Mutating a nanobody against a DUF3892 protein

The target is a DUF3892 domain-containing protein from an Opitutae bacterium.

Target sequence, possibly one domain of the protein: MVRKINNEYYLNRAEAVSYILQAYHAKWCFARWSRDEVAFSYEDKGGERKRFLVPAYKTKSSKNVRVRKFDLDHFFSNED

Starting nanobody, numbered sequentially along the chain: EVQLVESGGGLVQAGGSLRLSCAASGFTFSDEIMTWYRQAPGKEREWVAAIDDEGNTRYADSVKGRFTISRDNSKNTVYLQMNSLKPEDTAVYYCNVGLFDGFRLLGSYWGQGTQVTVSS

Here is the predicted structure of the unmutated complex.
Amino acid sequence: MVRKINNEYYLNRAEAVSYILQAYHAKWCFARWSRDEVAFSYEDKGGERKRFLVPAYKTKSSKNVRVRKFDLDHFFSNED
Amino acid sequence: EVQLVESGGGLVQAGGSLRLSCAASGFTFSDEIMTWYRQAPGKEREWVAAIDDEGNTRYADSVKGRFTISRDNSKNTVYLQMNSLKPEDTAVYYCNVGLFDGFRLLGSYWGQGTQVTVSS
């Protein structure tokens, strides 16, 4: 379930992968999930393989690691 | 030297099944995401399926429910089980790996392909 905290959206693994597939039209996407950082590997809509890293976040109310939607959107806004 | 060798293609009637194999060498197979692509005559190469190092899978919509990608790390081999085959599945099937140094793509490597022909 997507979490909104202080006007920021925080996504678990399944939510983040689904977001990349749907919003940015990746053909496929996998995530390596860890406590400090998350790496995504994907193929873009043009067929090029890419890999990138975003910060991982823990909240006081959750032991699960999440990523910010903002960090995903920021990466993709810099893609040509 | 990276090598990918596909096998298992052939002629099959619609509704039939085939299992493709891709034997890999020259890299640490167990660490890498492996993919299958296909290319029909006169068309662009299209992605079919992918499997990561943990065994998670993704499929193109056109093959979901009919095709299954799997891997055997002890044999450095990735498989594509193709069921309920249709004439539109006729293509040369390729396996592929992308190798990275950190987050920089070093190269994308392809096998020679194996022909699958599905007759109506």

All structures here, and all verdicts on whether binding rose, fell or held steady, were computed rather than measured.

Here's what G98->R did to the nanobody: it sharply lowered predicted affinity. The CDR3 glycine had only grazed the target's R49, and with arginine there the model could not settle on a binding position. A long, positive side chain beside another arginine may have brought both crowding and repulsion.

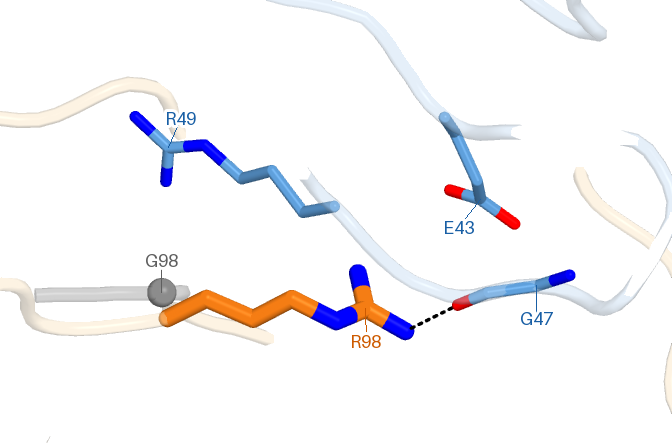
G98->R near the target's E43, G47 and R49, with the old side chain gray, the new one orange and target residues blue. In every panel, a dashed line is a polar contact in that particular model; only those that persist from model to model count as bonds in the text.

With D53->W, in CDR2, the modelled hold on the target tightened. The aspartate had formed a salt bridge with the target's R32. Tryptophan instead lay against A31 and R32, and the backbone of the nanobody's D31 gained a hydrogen bond to R32. A broad ring can cover an arginine's flat tip and hydrocarbon stem, which may have outweighed the lost charge pair. This variant became the baseline.

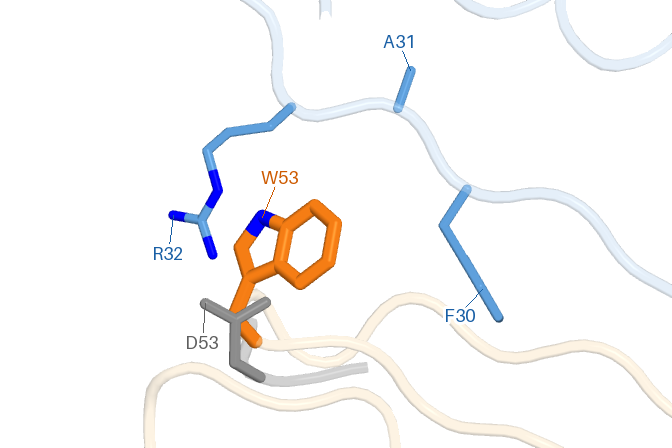
D53->W with the target's F30, A31 and R32.

Introduced into that baseline, W53->F produced a large loss in predicted binding. The tryptophan's contacts with the target's A31 and R32 gave way to a complex that could not be modelled reliably. An aromatic ring alone was evidently not enough, perhaps because phenylalanine is smaller and lacks tryptophan's polar NH. W53 stayed.

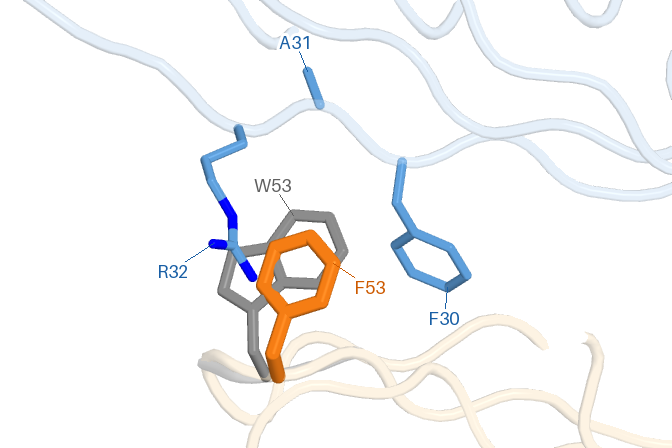
W53->F beside target residues F30, A31 and R32.

Versus the baseline, the V97->Q variant was predicted to be a much weaker binder. This CDR3 valine had hardly any contact with the target, just a brush with R49, yet glutamine left no dependable binding arrangement. The contacts don't explain that, though valine may help support the loop's shape.

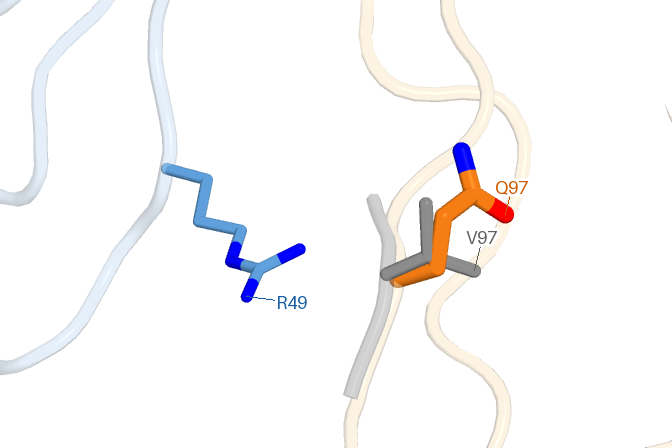
V97->Q and the target's R49.

Following F100->I, in CDR3, the target was expected to be bound far less well. Phenylalanine had rested along the target's strand at R49, K50 and R51. Isoleucine kept both arginines but missed K50, and the nanobody's R58 lost a contact with the target's L21. A flat ring probably covers these long side chains better than a short, branched group does.

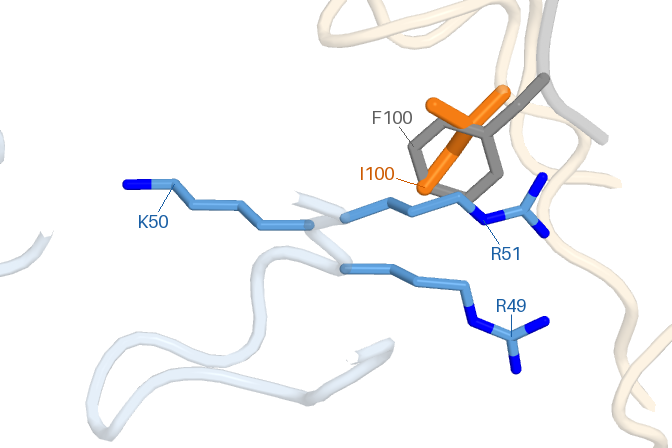
F100->I with R49, K50 and R51 of the target.

The CDR2 mutation R58->Q raised predicted affinity. Arginine had touched the target's L21, W28 and F30. Glutamine gave up L21, kept both aromatic neighbors and added a hydrogen bond to the backbone of C29. Its neutral amide seems well suited to that strand, and shedding a positive charge may also help against an arginine-rich surface. Q58 joined W53 in the baseline.

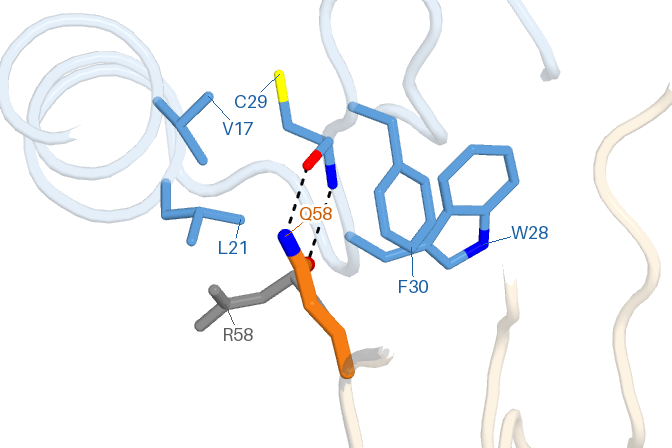
R58->Q among the target's V17, L21, W28, C29 and F30.

With E54->Q + G98->E, the computed grip loosened greatly. In CDR2, E54's salt bridge to the target's R13 dwindled to a faint contact. In CDR3, the new E98 lay against the target's R49 and formed a salt bridge with it. The nanobody's Y37 also gained a hydrogen bond to R49, but its F100 lost both R49 and K50. The broken bridge, the disturbed loop or both could have been responsible.

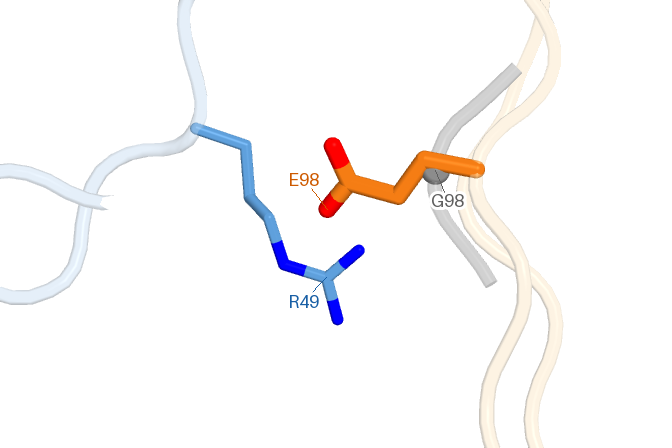
G98->E next to the target's R49.

In the baseline's CDR3, N96->L produced a loss in predicted binding. Asparagine had hydrogen-bonded to the target's R49, whereas leucine could only lean against it. The two side chains are similar in size, so the likely cost was leaving the arginine's charged tip without this polar partner.

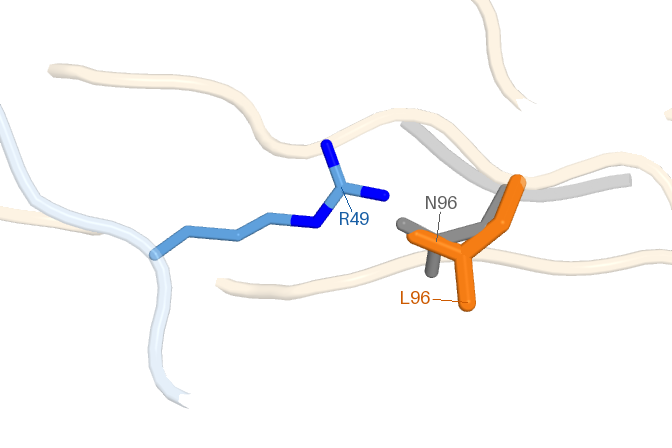
N96->L and target residue R49.

The D52->S + G98->A variant was computed to be a far weaker binder than the baseline. D52, in CDR2, had sat against the target's F30, while G98 had skimmed R49. After the change, the nanobody could not be placed on the target with any certainty, so there were no trustworthy new contacts to read. This pair alone could not show which mutation was responsible.

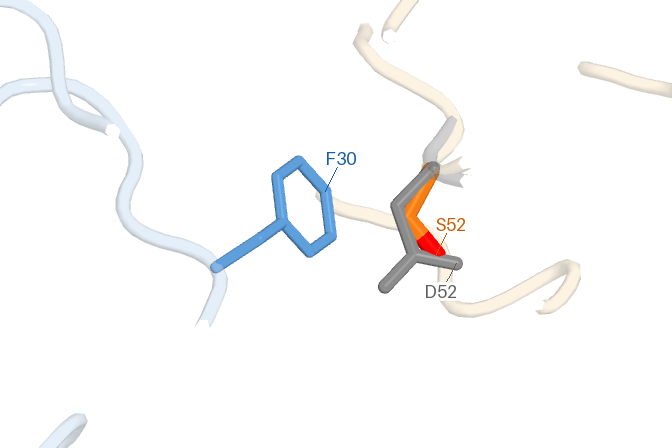
D52->S near the target's F30, with the variant laid onto the earlier design's pose.

After N56->Q, the target was expected to be bound about as well as before. Both amides rested against the target's F30, so this CDR2 position apparently had room for one more methylene but gained nothing from it. The baseline kept N56.

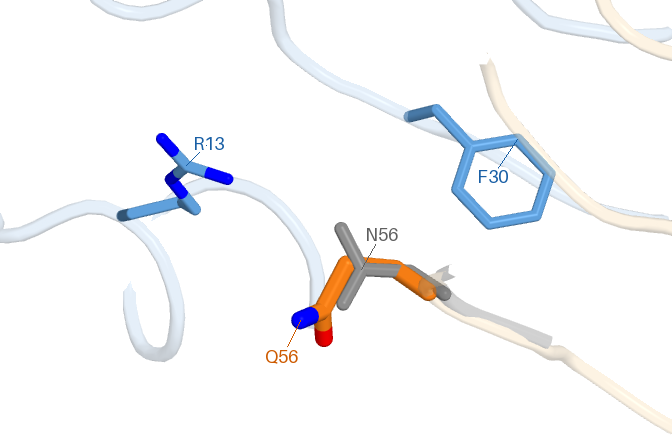
N56->Q with the target's R13 and F30.

Here's what A50->L did: it cut predicted affinity steeply. The alanine, at the base of CDR2, had nestled against the target's W28 and F30. Leucine yielded no convincing model of the complex. Although a hydrophobic side chain suits aromatic neighbors, there was probably too little space for one this large.

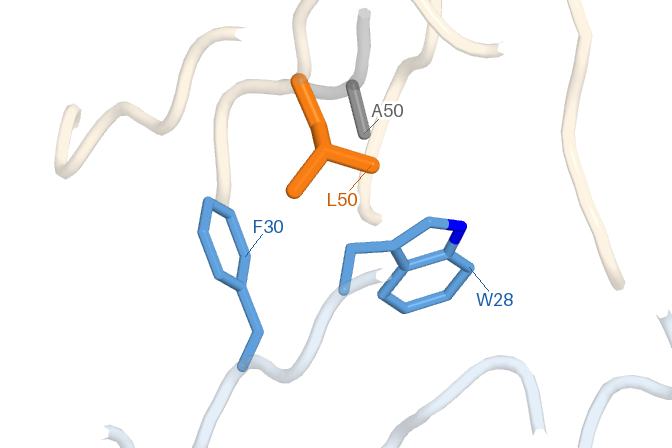
A50->L against the target's W28 and F30.

With A50->I, the predicted hold also became far looser. Isoleucine still touched the target's W28 and F30, but the nanobody's T35 and Q58 lost W28, and its Y37 no longer rested on the target's E43. This suggests that extra bulk at position 50 wedged the surrounding surfaces apart, which would fit the leucine result too.

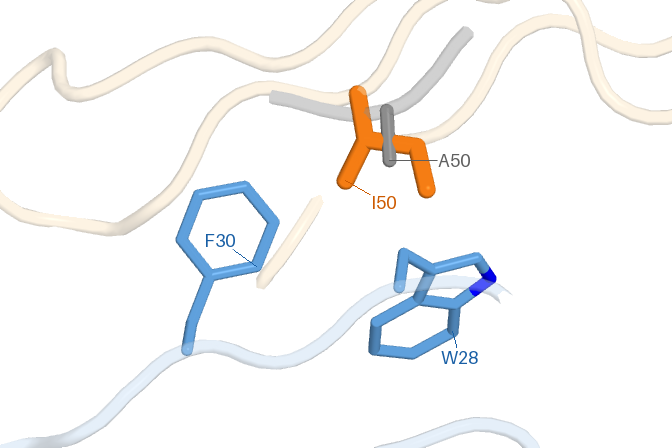
A50->I beside W28 and F30 of the target.

Introduced into the baseline, F100->L produced a large drop in computed binding. Of the target's R49, K50 and R51, leucine reached only R51. Like isoleucine, it was hydrophobic but covered less of the strand, strengthening the inference that the ring's breadth mattered.

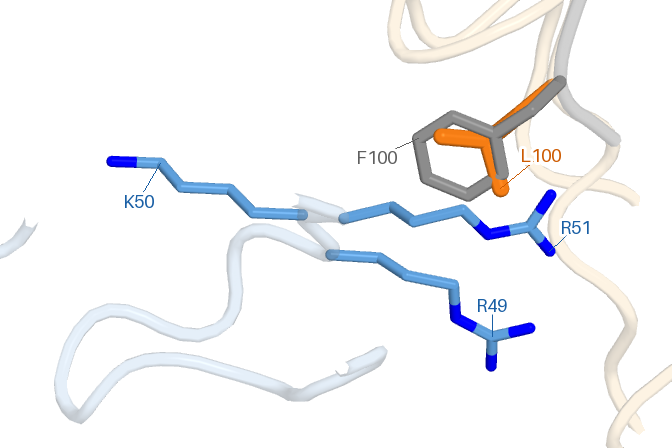
F100->L alongside the target's R49, K50 and R51.

Against the baseline, the G98->Q variant was predicted to be much the weaker binder. Glutamine made fuller contact with the target's R49 than glycine had. The nanobody's framework residue Y37 gained packing and a hydrogen bond with R49, but stopped resting against the target's E43. Since glutamine is neutral, length looked a likelier problem than charge, with a long side chain upsetting the arrangement around R49.

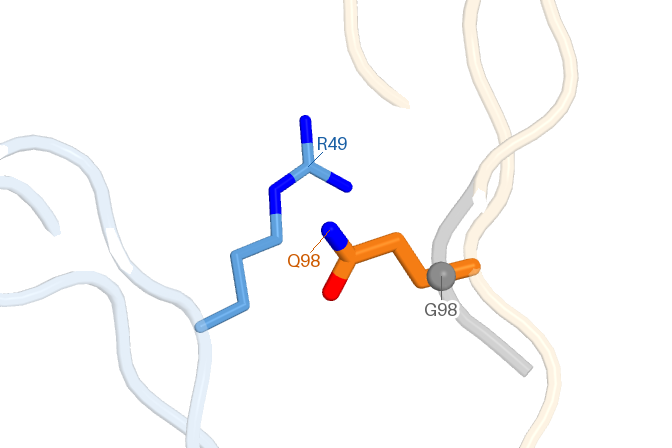
G98->Q with the target's R49.

Following I33->M, in CDR1, the target was expected to be bound much more weakly. Methionine touched the target's W28 and F30 just as isoleucine had, but the nanobody's A50 lost W28. The stiffer, branched isoleucine may have held this cluster together better, although so small a shift in contacts only partly explains so large a loss.

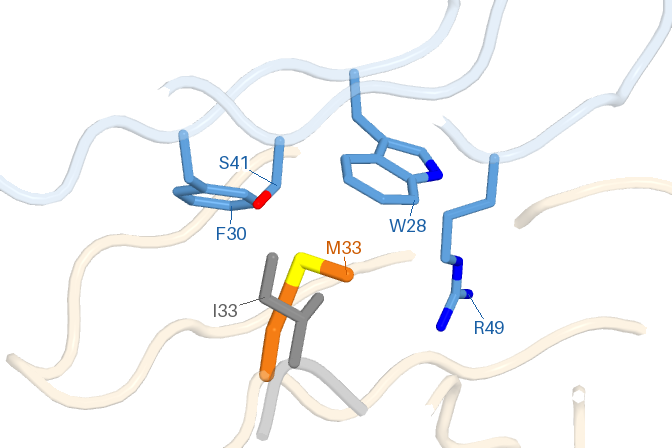
I33->M amid target residues W28, F30, S41 and R49.

The mutation Q58->Y lowered predicted affinity substantially. Tyrosine kept glutamine's contacts with the target's W28 and F30, along with a hydrogen bond to the C29 backbone, and added packing against L21 and C29. Those contacts offer no explanation for the loss, and they show that touching more of the target need not improve a prediction. Q58 remained.

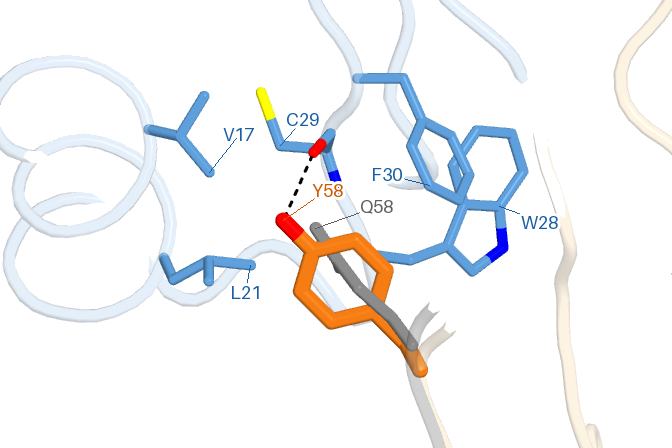
Q58->Y with the target's V17, L21, W28, C29 and F30.

With F100->P + L105->F, the modelled hold slackened severely. Proline made no lasting contact where F100 had spanned the target's R49 to R51. Position 105, which had only brushed R49, now met the target's E48 and K50. The nanobody's Y37 and L106 picked up R49, and its R104 formed a backbone-to-backbone hydrogen bond with R51, but F103 lost the target's R51, F52 and L53. CDR3 appeared to have rearranged at the expense of both original phenylalanine contact sites, though the two mutations' effects could not be separated.

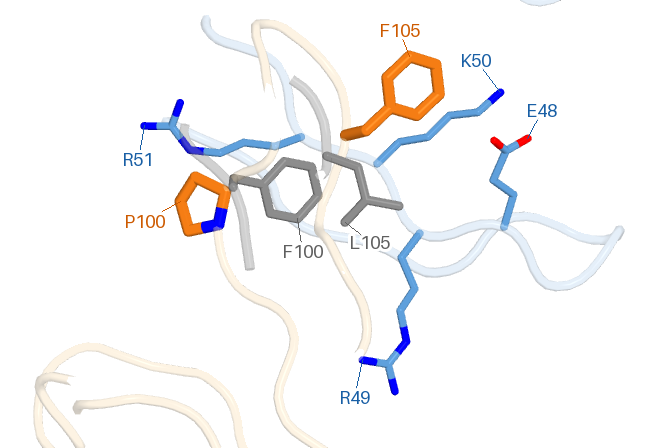
F100->P + L105->F near the target's E48, R49, K50 and R51.

Introduced together, G98->A + F103->I produced a gain in predicted binding. Alanine rested against the target's R49, which glycine had only grazed, while isoleucine kept phenylalanine's contacts with the target's R51, F52 and L53. A methyl group may have filled a small gap or steadied CDR3, and isoleucine may have fitted its partly hydrophobic patch more neatly. Neither was tried alone, so the credit belongs to the pair, and both were carried forward. The result also made D52->S the likelier culprit in the earlier variant containing A98, without proving it.

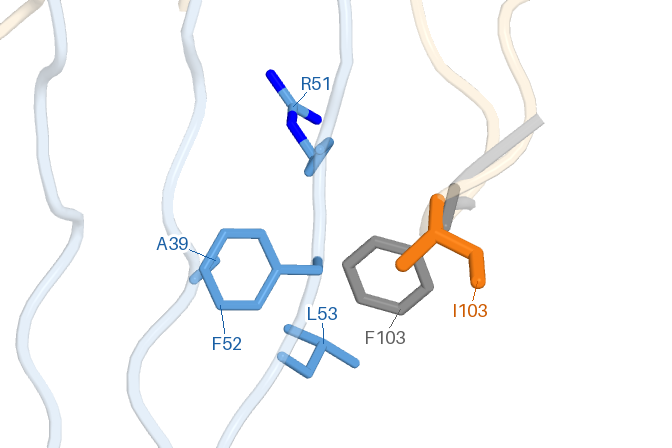
F103->I with the target's A39, R51, F52 and L53.

The best design overall therefore carried D53->W + R58->Q + G98->A + F103->I. It was predicted to bind far better than the starting nanobody, and its interface was modelled with confidence.

Final sequence: EVQLVESGGGLVQAGGSLRLSCAASGFTFSDEIMTWYRQAPGKEREWVAAIDWEGNTQYADSVKGRFTISRDNSKNTVYLQMNSLKPEDTAVYYCNVALFDGIRLLGSYWGQGTQVTVSS

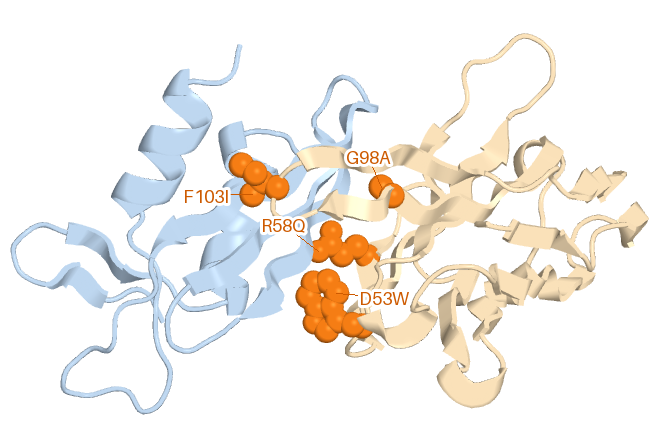
The whole final complex, with the target pale blue, the nanobody pale orange and side chains that differ from the start as orange spheres.

The predictions favor a close fit around the target's W28 and F30. On the nanobody, that means a branched I33 and a small A50, with T35, W47, D52 and N56 completing the surface, and glutamine tolerated at 56. Position 58 does best with glutamine, which reaches the target's C29 backbone. Nearby, the target's A31 and R32 prefer tryptophan at nanobody position 53 to aspartate or phenylalanine. The salt bridge from the nanobody's E54 to the target's R13 seems worth keeping, though it was never tested alone.

Along the target's strand from R49 to L53, the predictions favor a hydrogen-bonding N96, a small residue at 98 and a phenylalanine ring at 100, with the nanobody's Y37 meeting the target's E43 close by. A hydrophobic side chain at 103 covers the end of this stretch, and the best combination paired isoleucine there with alanine at 98. The predictions argue against bulk at 50, long side chains at 98, aliphatic replacements at 100, methionine at 33, tyrosine at 58, leucine at 96 and glutamine at 97. Above all, they favor mutations that leave neighboring contacts intact, since new contacts repeatedly failed to make up for disturbed ones.